Sequential substitutions in a minibinder against major sperm protein

The target is major sperm protein from Trichinella, and the sequence used may be one domain of it.

Target sequence: MDEYDERKILSAVKLSVKGVLIEPSYKRDRYTEIQLANESNYKVAYKFCSPRPNQLSIVPPYGIVEANAITVANVQLRKLIQPAWIPSDDIMSIHFAVVPPGITEGNASHFWKYPPKITVRHTLQVYYSPDIEDELPEEEKYKDDEELNKMMMQNDRFW

The binder is an 80-residue minibinder, and this was the first baseline.

Starting binder sequence: MRELMRYLLVLYFDNIGEEKYLRFLAVLAKKKGFDEFEELLTSVFEDYIENEISDEFADMYYEKFDEAIEKIKELVEELN

This is the structural model for those sequences.
């Protein structure tokens, strides 16, 4: 299969949305569902990339969309540690590639370790609601500082 | 110390603009000496980028890390 054919196949892969709105929370992780549609007759692998993988991610981050199928993934925002930090231009990337029949959900991450020559990149804009309904009391906002201070005092032993 | 440095650095990256994480790193830098601290933190940073961050975002992180190092140096001088 040549490059032209693969690019044409991958042109038939779509995200359900161009952007998502997430409400940050101090108390719980937040999830927003998106759909990946493969309108081609070929199996396609996907891989999500986040600019901030410890706080903003996709679950699952790798996978397969079967021919003429739709799969779901969730955009996950970890619960907040600090207020008022959200950048206005947070953008995630989703990479797609045509894959041989032996690639499944269970080995999709291995496939991406040696990425194919031909991939198509889609972007997902992430918007954060400014209204945070469960804001923590002032003293609770800095509980991590107390733990950090304890870790700093104990760390001299390990240097 | 590598684990603590990584934890603080990642917290800084996840909360860009929160100077307090750099202040904690500056305390470590003062205890260790800035040159030795910088060498170790750079190693921690490079391991983080290689293992956790997609190549397409790496340039942004290198820029932010350079800015963080300069700010830590300033904060160490304030602790004197």
């Amino acid at each position: 299969m040549d490059e032209y054919d693969e690019r044409k196949i991958l042109s038939a892969v779509k995200l359900s949305v161009k952007g998502v709105l997430i409400e940050p929370s101090y108390k719980r992780d937040r999830y927003t569902e998106i759909q990946l549609a493969n309108e081609s007759n070929y199996k396609v692998a996907y891989k999500f990339c986040s600019p901030r993988p410890n706080q903003l991610s996709i679950v699952p981050p790798y996978g397969i969309v079967e021919a003429n199928a739709i799969t779901v993934a969730n955009v996950q925002l970890r619960k907040l540690i600090q207020p008022a930090w959200i950048p206005s231009d947070d953008i995630m990337s989703i990479h797609f590639a045509v894959v041989p029949p032996g690639i499944t959900e269970g080995n999709a991450s291995h496939f991406w370790k040696y990425p194919p020559k031909i991939t198509v990149r889609h972007t997902l804009q992430v918007y954060y609601s400014p209204d945070i309904e469960d804001e923590l009391p002032e003293e609770e906002k800095y509980k991590d500082d107390e733990e950090l201070n304890k870790m700093m005092m104990q760390n001299d032993r390990f240097w | 110390m590598r684990e603590l440095m990584r934890y603080l650095l990642v917290l800084y990256f996840d909360n860009i603009g929160e100077e307090k994480y750099l202040r904690f790193l500056a305390v470590l830098a003062k205890k260790k000496g800035f040159d030795e601290f910088e060498e170790l933190l750079t190693s921690v940073f490079e391991d983080y980028i290689e293992n956790e961050i997609s190549d397409e975002f790496a340039d942004m992180y290198y820029e932010k890390f350079d800015e963080a190092i300069e700010k830590i140096k300033e904060l160490v001088e304030e602790l004197n």

The structures and the binding outcomes described here were all estimated computationally, and none has been measured.

The first variant carried L4Y. L4 sits in the binder's first helix, where its aliphatic side chain rested against M151 and N155 of the target. Effect on affinity, L4Y: none expected. The baseline therefore stayed as it was. In the model, Y4 kept both neighbors, added contact with the target's M152, and formed a hydrogen bond to the backbone of L148. Tyrosine can offer both a ring and a hydroxyl to a surface like this, but the extra contacts came with no predicted gain.

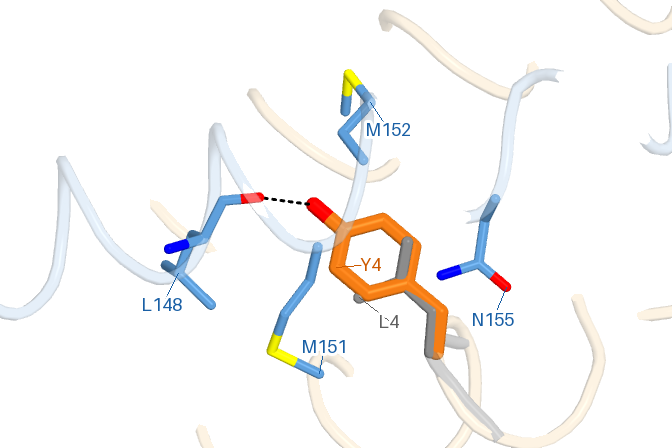
Close-up of L4Y, with the old side chain in gray, the new one in orange and target residues L148, M151, M152 and N155 in blue. Here and below, any dashes link polar atoms that lie close in one sampled model; the discussion ignores those that don't recur across predictions.

The next variant carried D14E, further along the same helix. D14 made only marginal contact with the target's R52, N54, Q55 and W85. What D14E produced, where the target is concerned, was tighter predicted binding, and E14 was carried forward into the baseline. E14 lay against R52 and N54, and its side chain hydrogen-bonded to N54 and to the backbone of N54 and Q55, while its own backbone hydrogen-bonded to R52. Elsewhere, the binder's E52 gained a hydrogen bond to N54 and Y48 lost one. The likely reason is reach: glutamate keeps the negative charge of aspartate on a longer side chain.

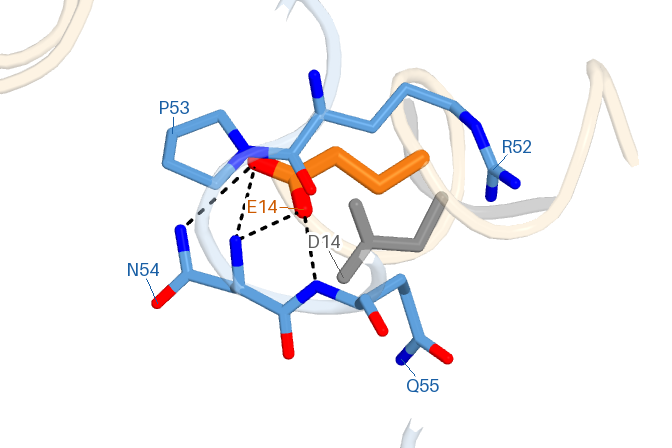
Close-up of D14E with target residues R52, P53, N54 and Q55.

Y61Q came next, in the binder's fourth helix. Y61 hydrogen-bonded to the backbone of the target's P51. With Y61Q introduced, what the predictions showed was looser binding, so the baseline was kept. Q61 still hydrogen-bonded to the backbone of P51, so that bond alone cannot account for the drop. The binder's M60 lost its contact with P51, while E14 and I16 picked up contacts with P53 and I86. Glutamine is polar but has no aromatic ring, and losing the ring may be what cost the variant.

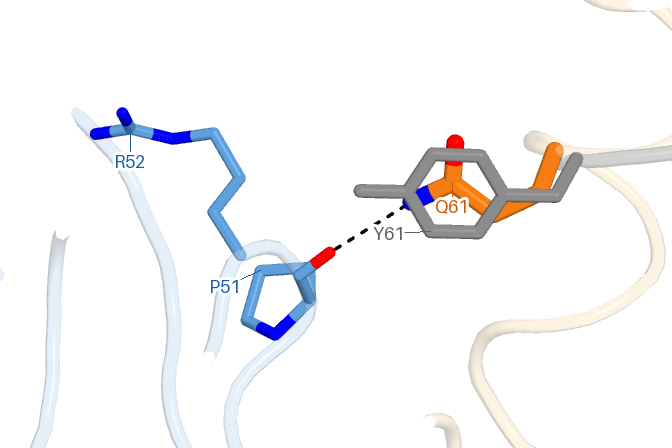
Close-up of Y61Q with target residues P51 and R52.

L4Y was then tried again, this time on the baseline containing E14. L4 still touched the target's M151 and N155. Re: L4Y on this binder, the prediction was that it would bind the target just like the baseline, and L4 remained. Y4 made the same contacts as before, with M151, M152 and N155 plus a hydrogen bond to the backbone of L148. The change at position 14 had not altered the predicted value of this substitution.

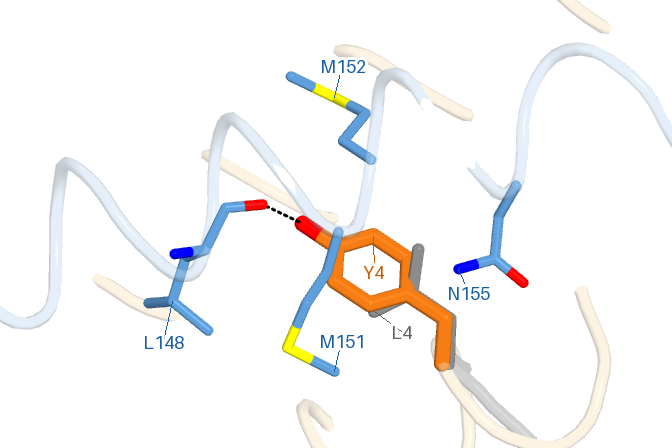
Close-up of L4Y on the baseline carrying E14, with target residues L148, M151, M152 and N155.

The following variant carried F57M in the fourth helix. F57 lay against C49, S50 and P51 of the target. Carrying F57M, the binder was predicted to bind far worse than the baseline, and F57 was retained. The model did not settle on a dependable placement for this variant, so there are no new contacts to interpret. Methionine is hydrophobic but not aromatic, which suggests that greasiness alone does not meet the need here.

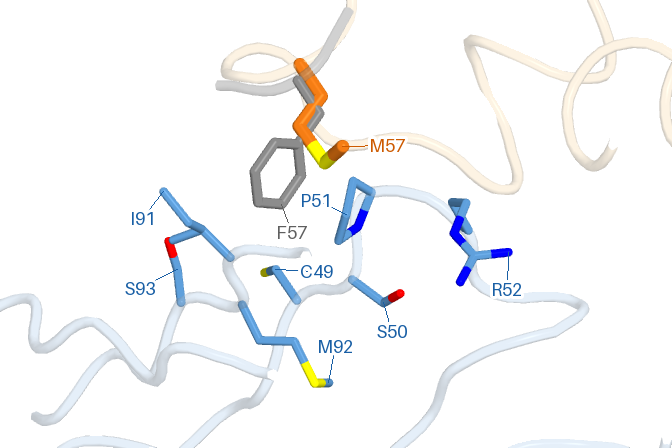
Close-up of F57M, with the variant laid onto the earlier design's pose, and target residues C49, S50, P51, R52, I91, M92 and S93.

I16M changed a loop residue that follows the first helix. I16 rested against the target's W85. Adding I16M to the binder was expected to make binding no different, and the baseline did not change. M16 met W85 much as I16 had. Both side chains are hydrophobic and of broadly similar size, which fits the flat result.

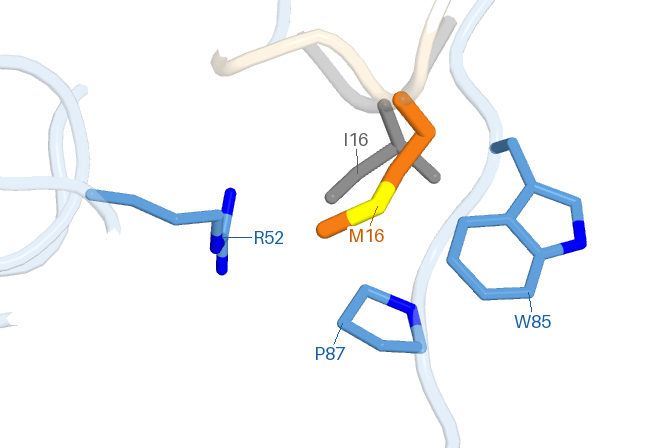
Close-up of I16M with target residues R52, W85 and P87.

K31M removed a positive charge from the second helix. K31 touched the target's D156 and formed a salt bridge with it. Effect on predicted affinity, K31M: none to speak of, and K31 stayed in the baseline. M31 gave up the salt bridge and lay against W159 instead, while L4 lost its contact with N155 and Y21 its contact with L148. A hydrophobic contact with a tryptophan may have made up for the lost charge pairing.

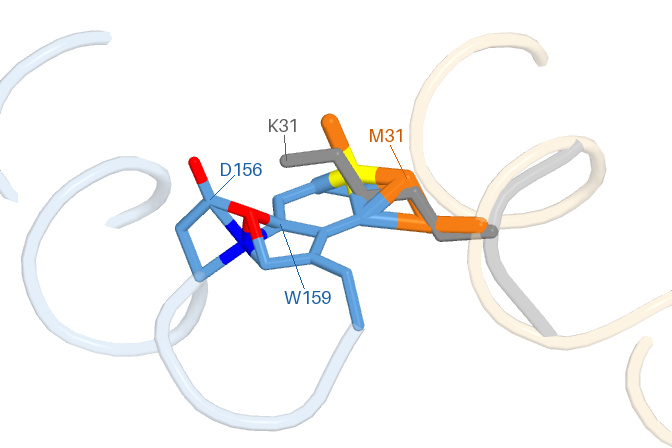
Close-up of K31M with target residues D156 and W159.

The next variant returned to position 57 with F57L. F57 was still seated against the target's C49, S50 and P51. What F57L produced, where the target is concerned, was much weaker predicted binding, and the baseline kept F57. Here too the model gave no placement reliable enough to read contacts from. Leucine, like methionine, is hydrophobic without a ring, so the two results together point to a need for an aromatic side chain.

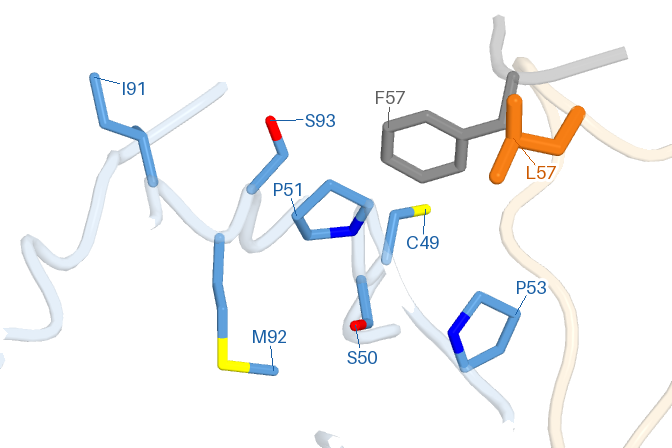
Close-up of F57L with target residues C49, S50, P51, P53, I91, M92 and S93.

V10I made a small enlargement in the first helix. V10 touched the target's N54. With V10I introduced, what the predictions showed was steady binding, and V10 was left in place. I10 touched N54 as well, and no other contact was seen to change. One extra carbon on an aliphatic side chain appears to add little against a polar asparagine.

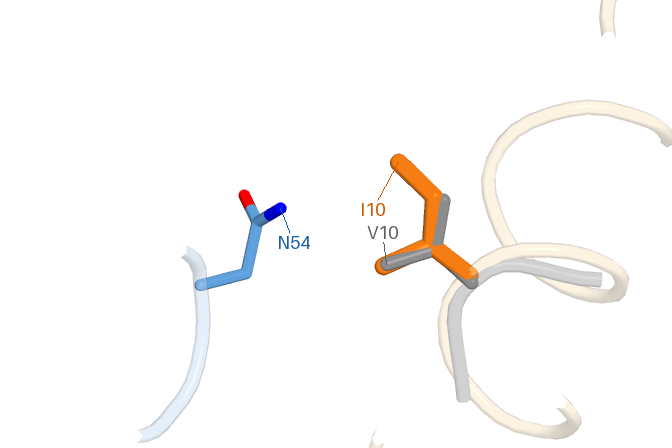
Close-up of V10I with target residue N54.

N15Y altered the residue next to E14, near the end of the first helix. N15 hydrogen-bonded to the backbone of the target's I81. Re: N15Y on this binder, it was predicted to bind the target more tightly, and Y15 joined E14 in the baseline. Y15 exchanged the bond at I81 for one to the backbone of N54, and it lay against N54, Q55 and I81. M60 lost its contact with P51. Tyrosine is much larger than asparagine and can still hydrogen-bond, so the added contact surface is a reasonable explanation.

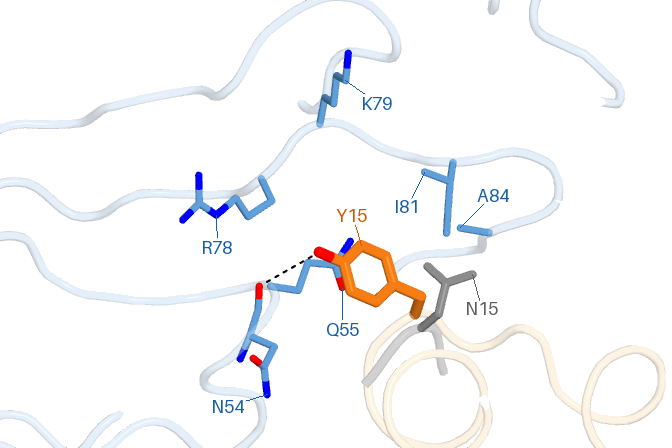
Close-up of N15Y with target residues N54, Q55, R78, K79, I81 and A84.

E14Q then tested the glutamate itself. E14 touched the target's R52, P53 and N54, with side-chain hydrogen bonds to N54 and to the backbone of N54 and Q55, and a hydrogen bond from its own backbone to R52. Carrying E14Q, the binder was predicted to bind far worse than the baseline, and E14 was kept. Q14 held on only to N54, including its backbone. Around it, E52 lost its hydrogen bond to N54, Y15 shifted its hydrogen bond from the backbone of N54 to that of I81, and Y21 reached Q82. Glutamine is close to glutamate in size but neutral, so the negative charge probably matters here.

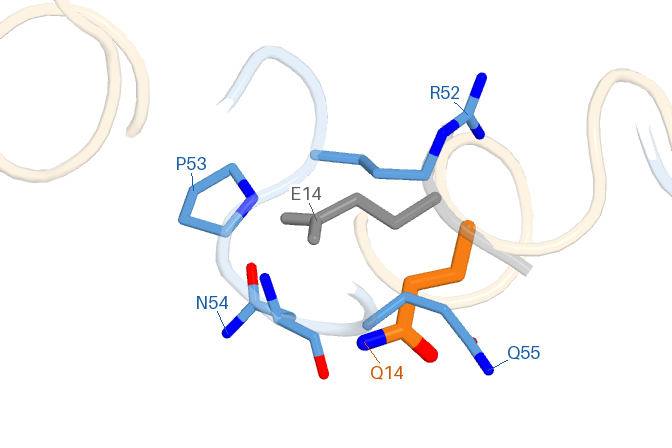
Close-up of E14Q with target residues R52, P53, N54 and Q55.

L4Y was next placed on the baseline carrying E14 and Y15. In this setting L4 touched the target's M151 and M152. Adding L4Y to the binder should, by prediction, make binding tighter, and Y4 entered the baseline. Y4 lay against L148, M151, M152 and N155 and hydrogen-bonded to the backbone of L148. M5, L11 and K20 gained contacts with W159, L148 and D145, while F24 lost its contact with M152. Because Y4 made much the same contacts in the two earlier, neutral tests, they do not explain the gain by themselves; its benefit seems to depend on the rest of the binder.

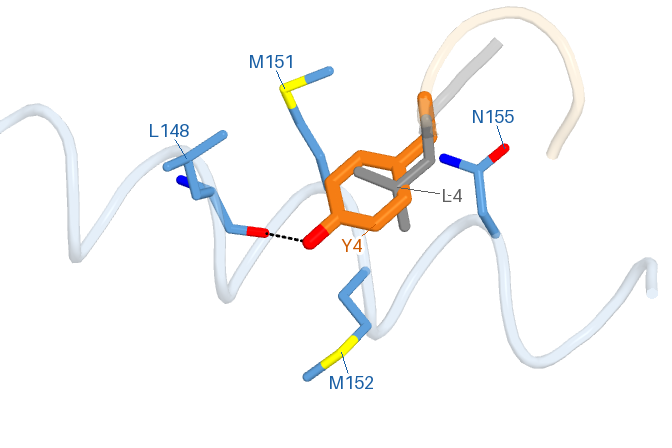
Close-up of L4Y on the baseline carrying E14 and Y15, with target residues L148, M151, M152 and N155.

E52T shortened a side chain in the third helix and removed its charge. E52 hydrogen-bonded to the target's N54. Effect on predicted affinity, E52T: detrimental, so the baseline kept E52. T52 touched P53 instead and made no hydrogen bond to N54. R6 also lost its hydrogen bond to N54, and L11 and K20 lost their contacts with L148 and D145. Threonine is smaller and uncharged, and it probably could not replace what glutamate supplied at N54.

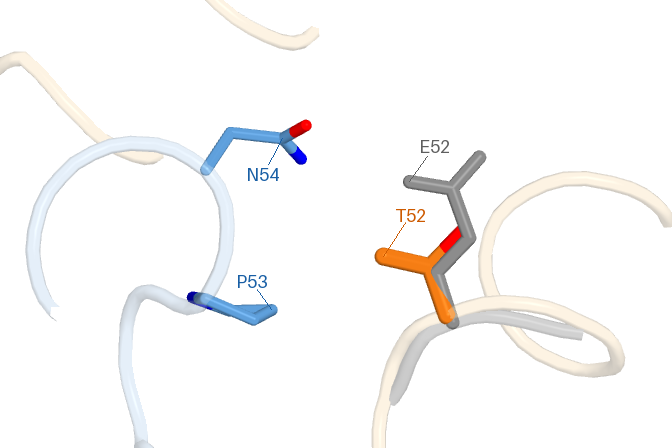
Close-up of E52T with target residues P53 and N54.

E36A cut back another glutamate in the third helix. E36 hydrogen-bonded to the target's W159. What E36A produced, where the target is concerned, was unaltered predicted binding, and E36 remained. A36 had no lasting contact with the target. Y21 gained a hydrogen bond to D144 and F24 lost its contact with N149. The bond from E36 to W159 therefore seems to contribute little.

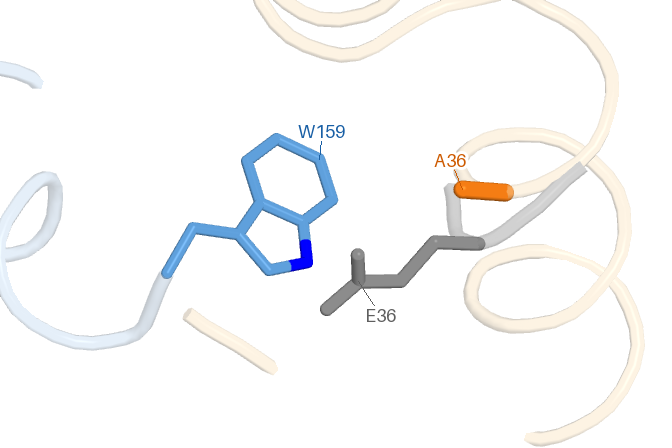
Close-up of E36A with target residue W159.

E56D shortened an acidic residue in the fourth helix. E56 hydrogen-bonded to the target's S93 and H95 and formed a salt bridge with R121. With E56D introduced, what the predictions showed was looser binding, and E56 was kept. D56 retained all three of those interactions, so the local contacts do not explain the loss. R6, L11 and K20 lost contacts with N54, L148 and D145. Aspartate has the same charge on a shorter side chain, and that shorter reach may suit the site less well.

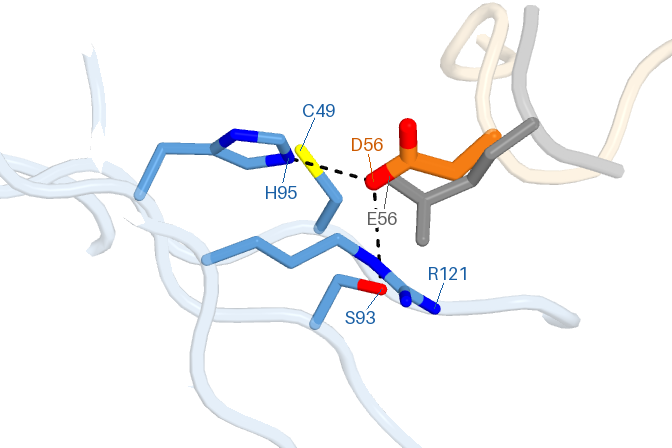
Close-up of E56D with target residues C49, S93, H95 and R121.

The next variant combined three substitutions: I16G, V27A and I49V. I16, in the loop, lay against the target's W85 and P87; V27, in the second helix, touched M152; and I49, in the third helix, had no lasting contact with the target. Re: I16G, V27A and I49V on this binder, the trio was predicted to bind the target more tightly, and all three entered the baseline. G16 and A27 kept only slight contact with W85 and M152, V49 still had none, and K20 lost its contact with D145. The interface contacts do not explain the improvement, and since the three were made together, none can be credited singly.

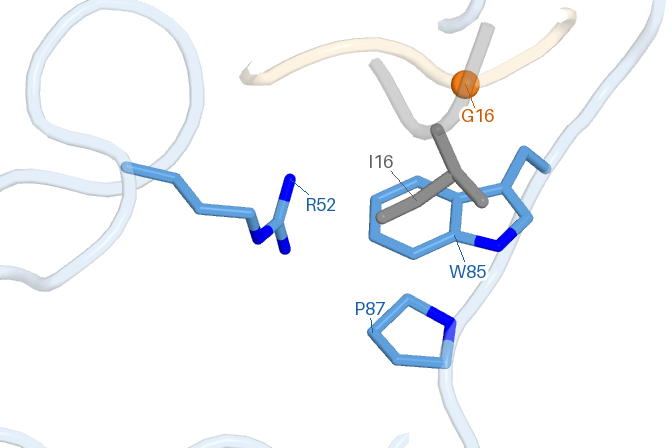
Close-up of I16G with target residues R52, W85 and P87.

R6K swapped one positively charged residue for another in the first helix. R6 hydrogen-bonded to the target's N54. Carrying R6K, the binder was predicted to bind worse than the baseline, and R6 stayed. K6 had no lasting contact with the target, and K20 lost its hydrogen bond to the backbone of Q82. Since the charge was unchanged, the lost hydrogen bond to N54 is the likelier cause.

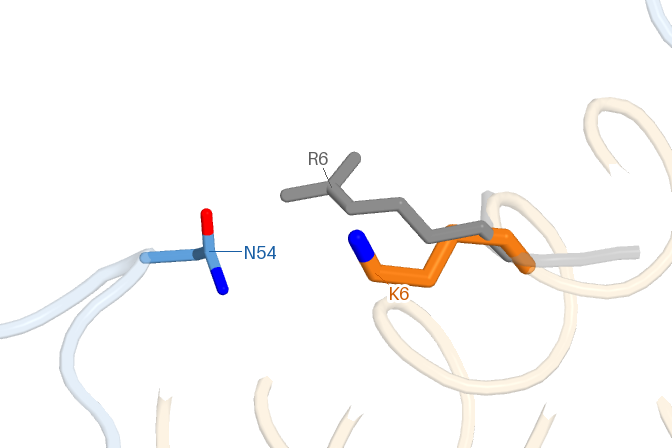
Close-up of R6K with target residue N54.

Y15L tested the tyrosine introduced earlier. Y15 hydrogen-bonded to the backbone of the target's N54 and lay against Q55 and I81. Adding Y15L to the binder should, by prediction, make binding weaker, and the baseline kept Y15. L15 still touched Q55 and I81, and its own backbone hydrogen-bonded to Q82, but the side-chain bond at N54 was gone. Y21 gained contact with Q82 while K20 lost its hydrogen bond there. Leucine is hydrophobic but has neither ring nor hydroxyl, which suggests that tyrosine's polar group or ring was useful.

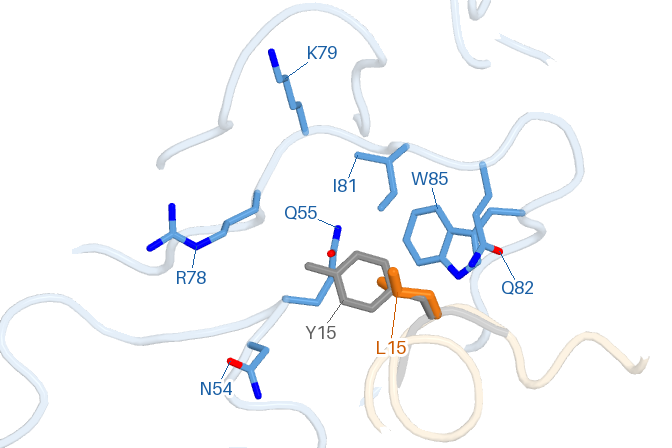
Close-up of Y15L with target residues N54, Q55, R78, K79, I81, Q82 and W85.

The best design overall was the baseline carrying L4Y, D14E, N15Y, I16G, V27A and I49V. It was predicted to bind far better than the starting binder, with a confidently modelled interface.

Final binder sequence: MREYMRYLLVLYFEYGGEEKYLRFLAALAKKKGFDEFEELLTSVFEDYVENEISDEFADMYYEKFDEAIEKIKELVEELN

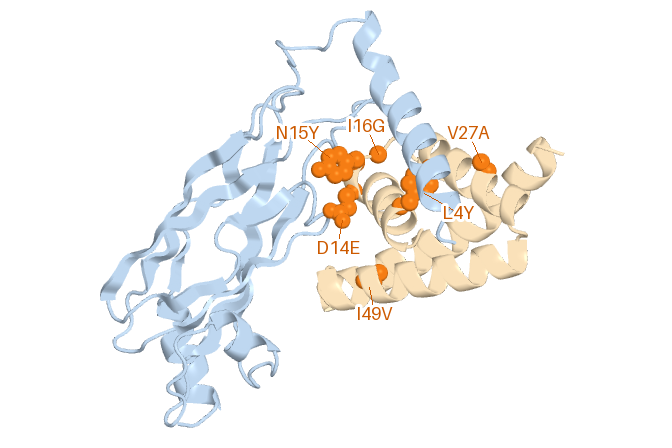
The whole final complex, with the target in pale blue, the binder in pale orange, and the side chains that differ from the start shown as orange spheres.

Taken together, the predictions favor a binder that grips the target's loop from C49 to Q55 from several sides. Position 14 wants a long, negatively charged side chain: glutamate was favored over aspartate, and glutamine was much worse. Position 15 favors tyrosine over both asparagine and leucine. Around N54, arginine at position 6 and glutamate at position 52 are worth keeping, since lysine and threonine lost their hydrogen bonds there. At position 57, phenylalanine should stay, as methionine and leucine were both strongly disfavored against C49, S50 and P51. Tyrosine at 61 was preferred to glutamine, even though both could bond to the backbone of P51. Glutamate at 56 suits S93, H95 and R121 better than aspartate.

The second region is the target's helix from D144 to D156, with W159 just beyond it. Tyrosine at position 4 helped only once E14 and Y15 were both present, so it is best judged in context. The modelled contacts of Y7, L8, F24 and L28 suggest that hydrophobic side chains suit L148, M151 and M152, though those four positions were not varied. K20 pairs with D144 and D145, but it too was never tested directly. Other positions look more tolerant: K31M and E36A were neutral despite losing polar interactions, as were V10I and I16M. Small residues at 16, 27 and 49 were favorable as a set, with the separate contributions unknown. The main things to avoid are neutralizing E14, replacing F57 with an aliphatic side chain, and assuming that a preserved contact means preserved affinity.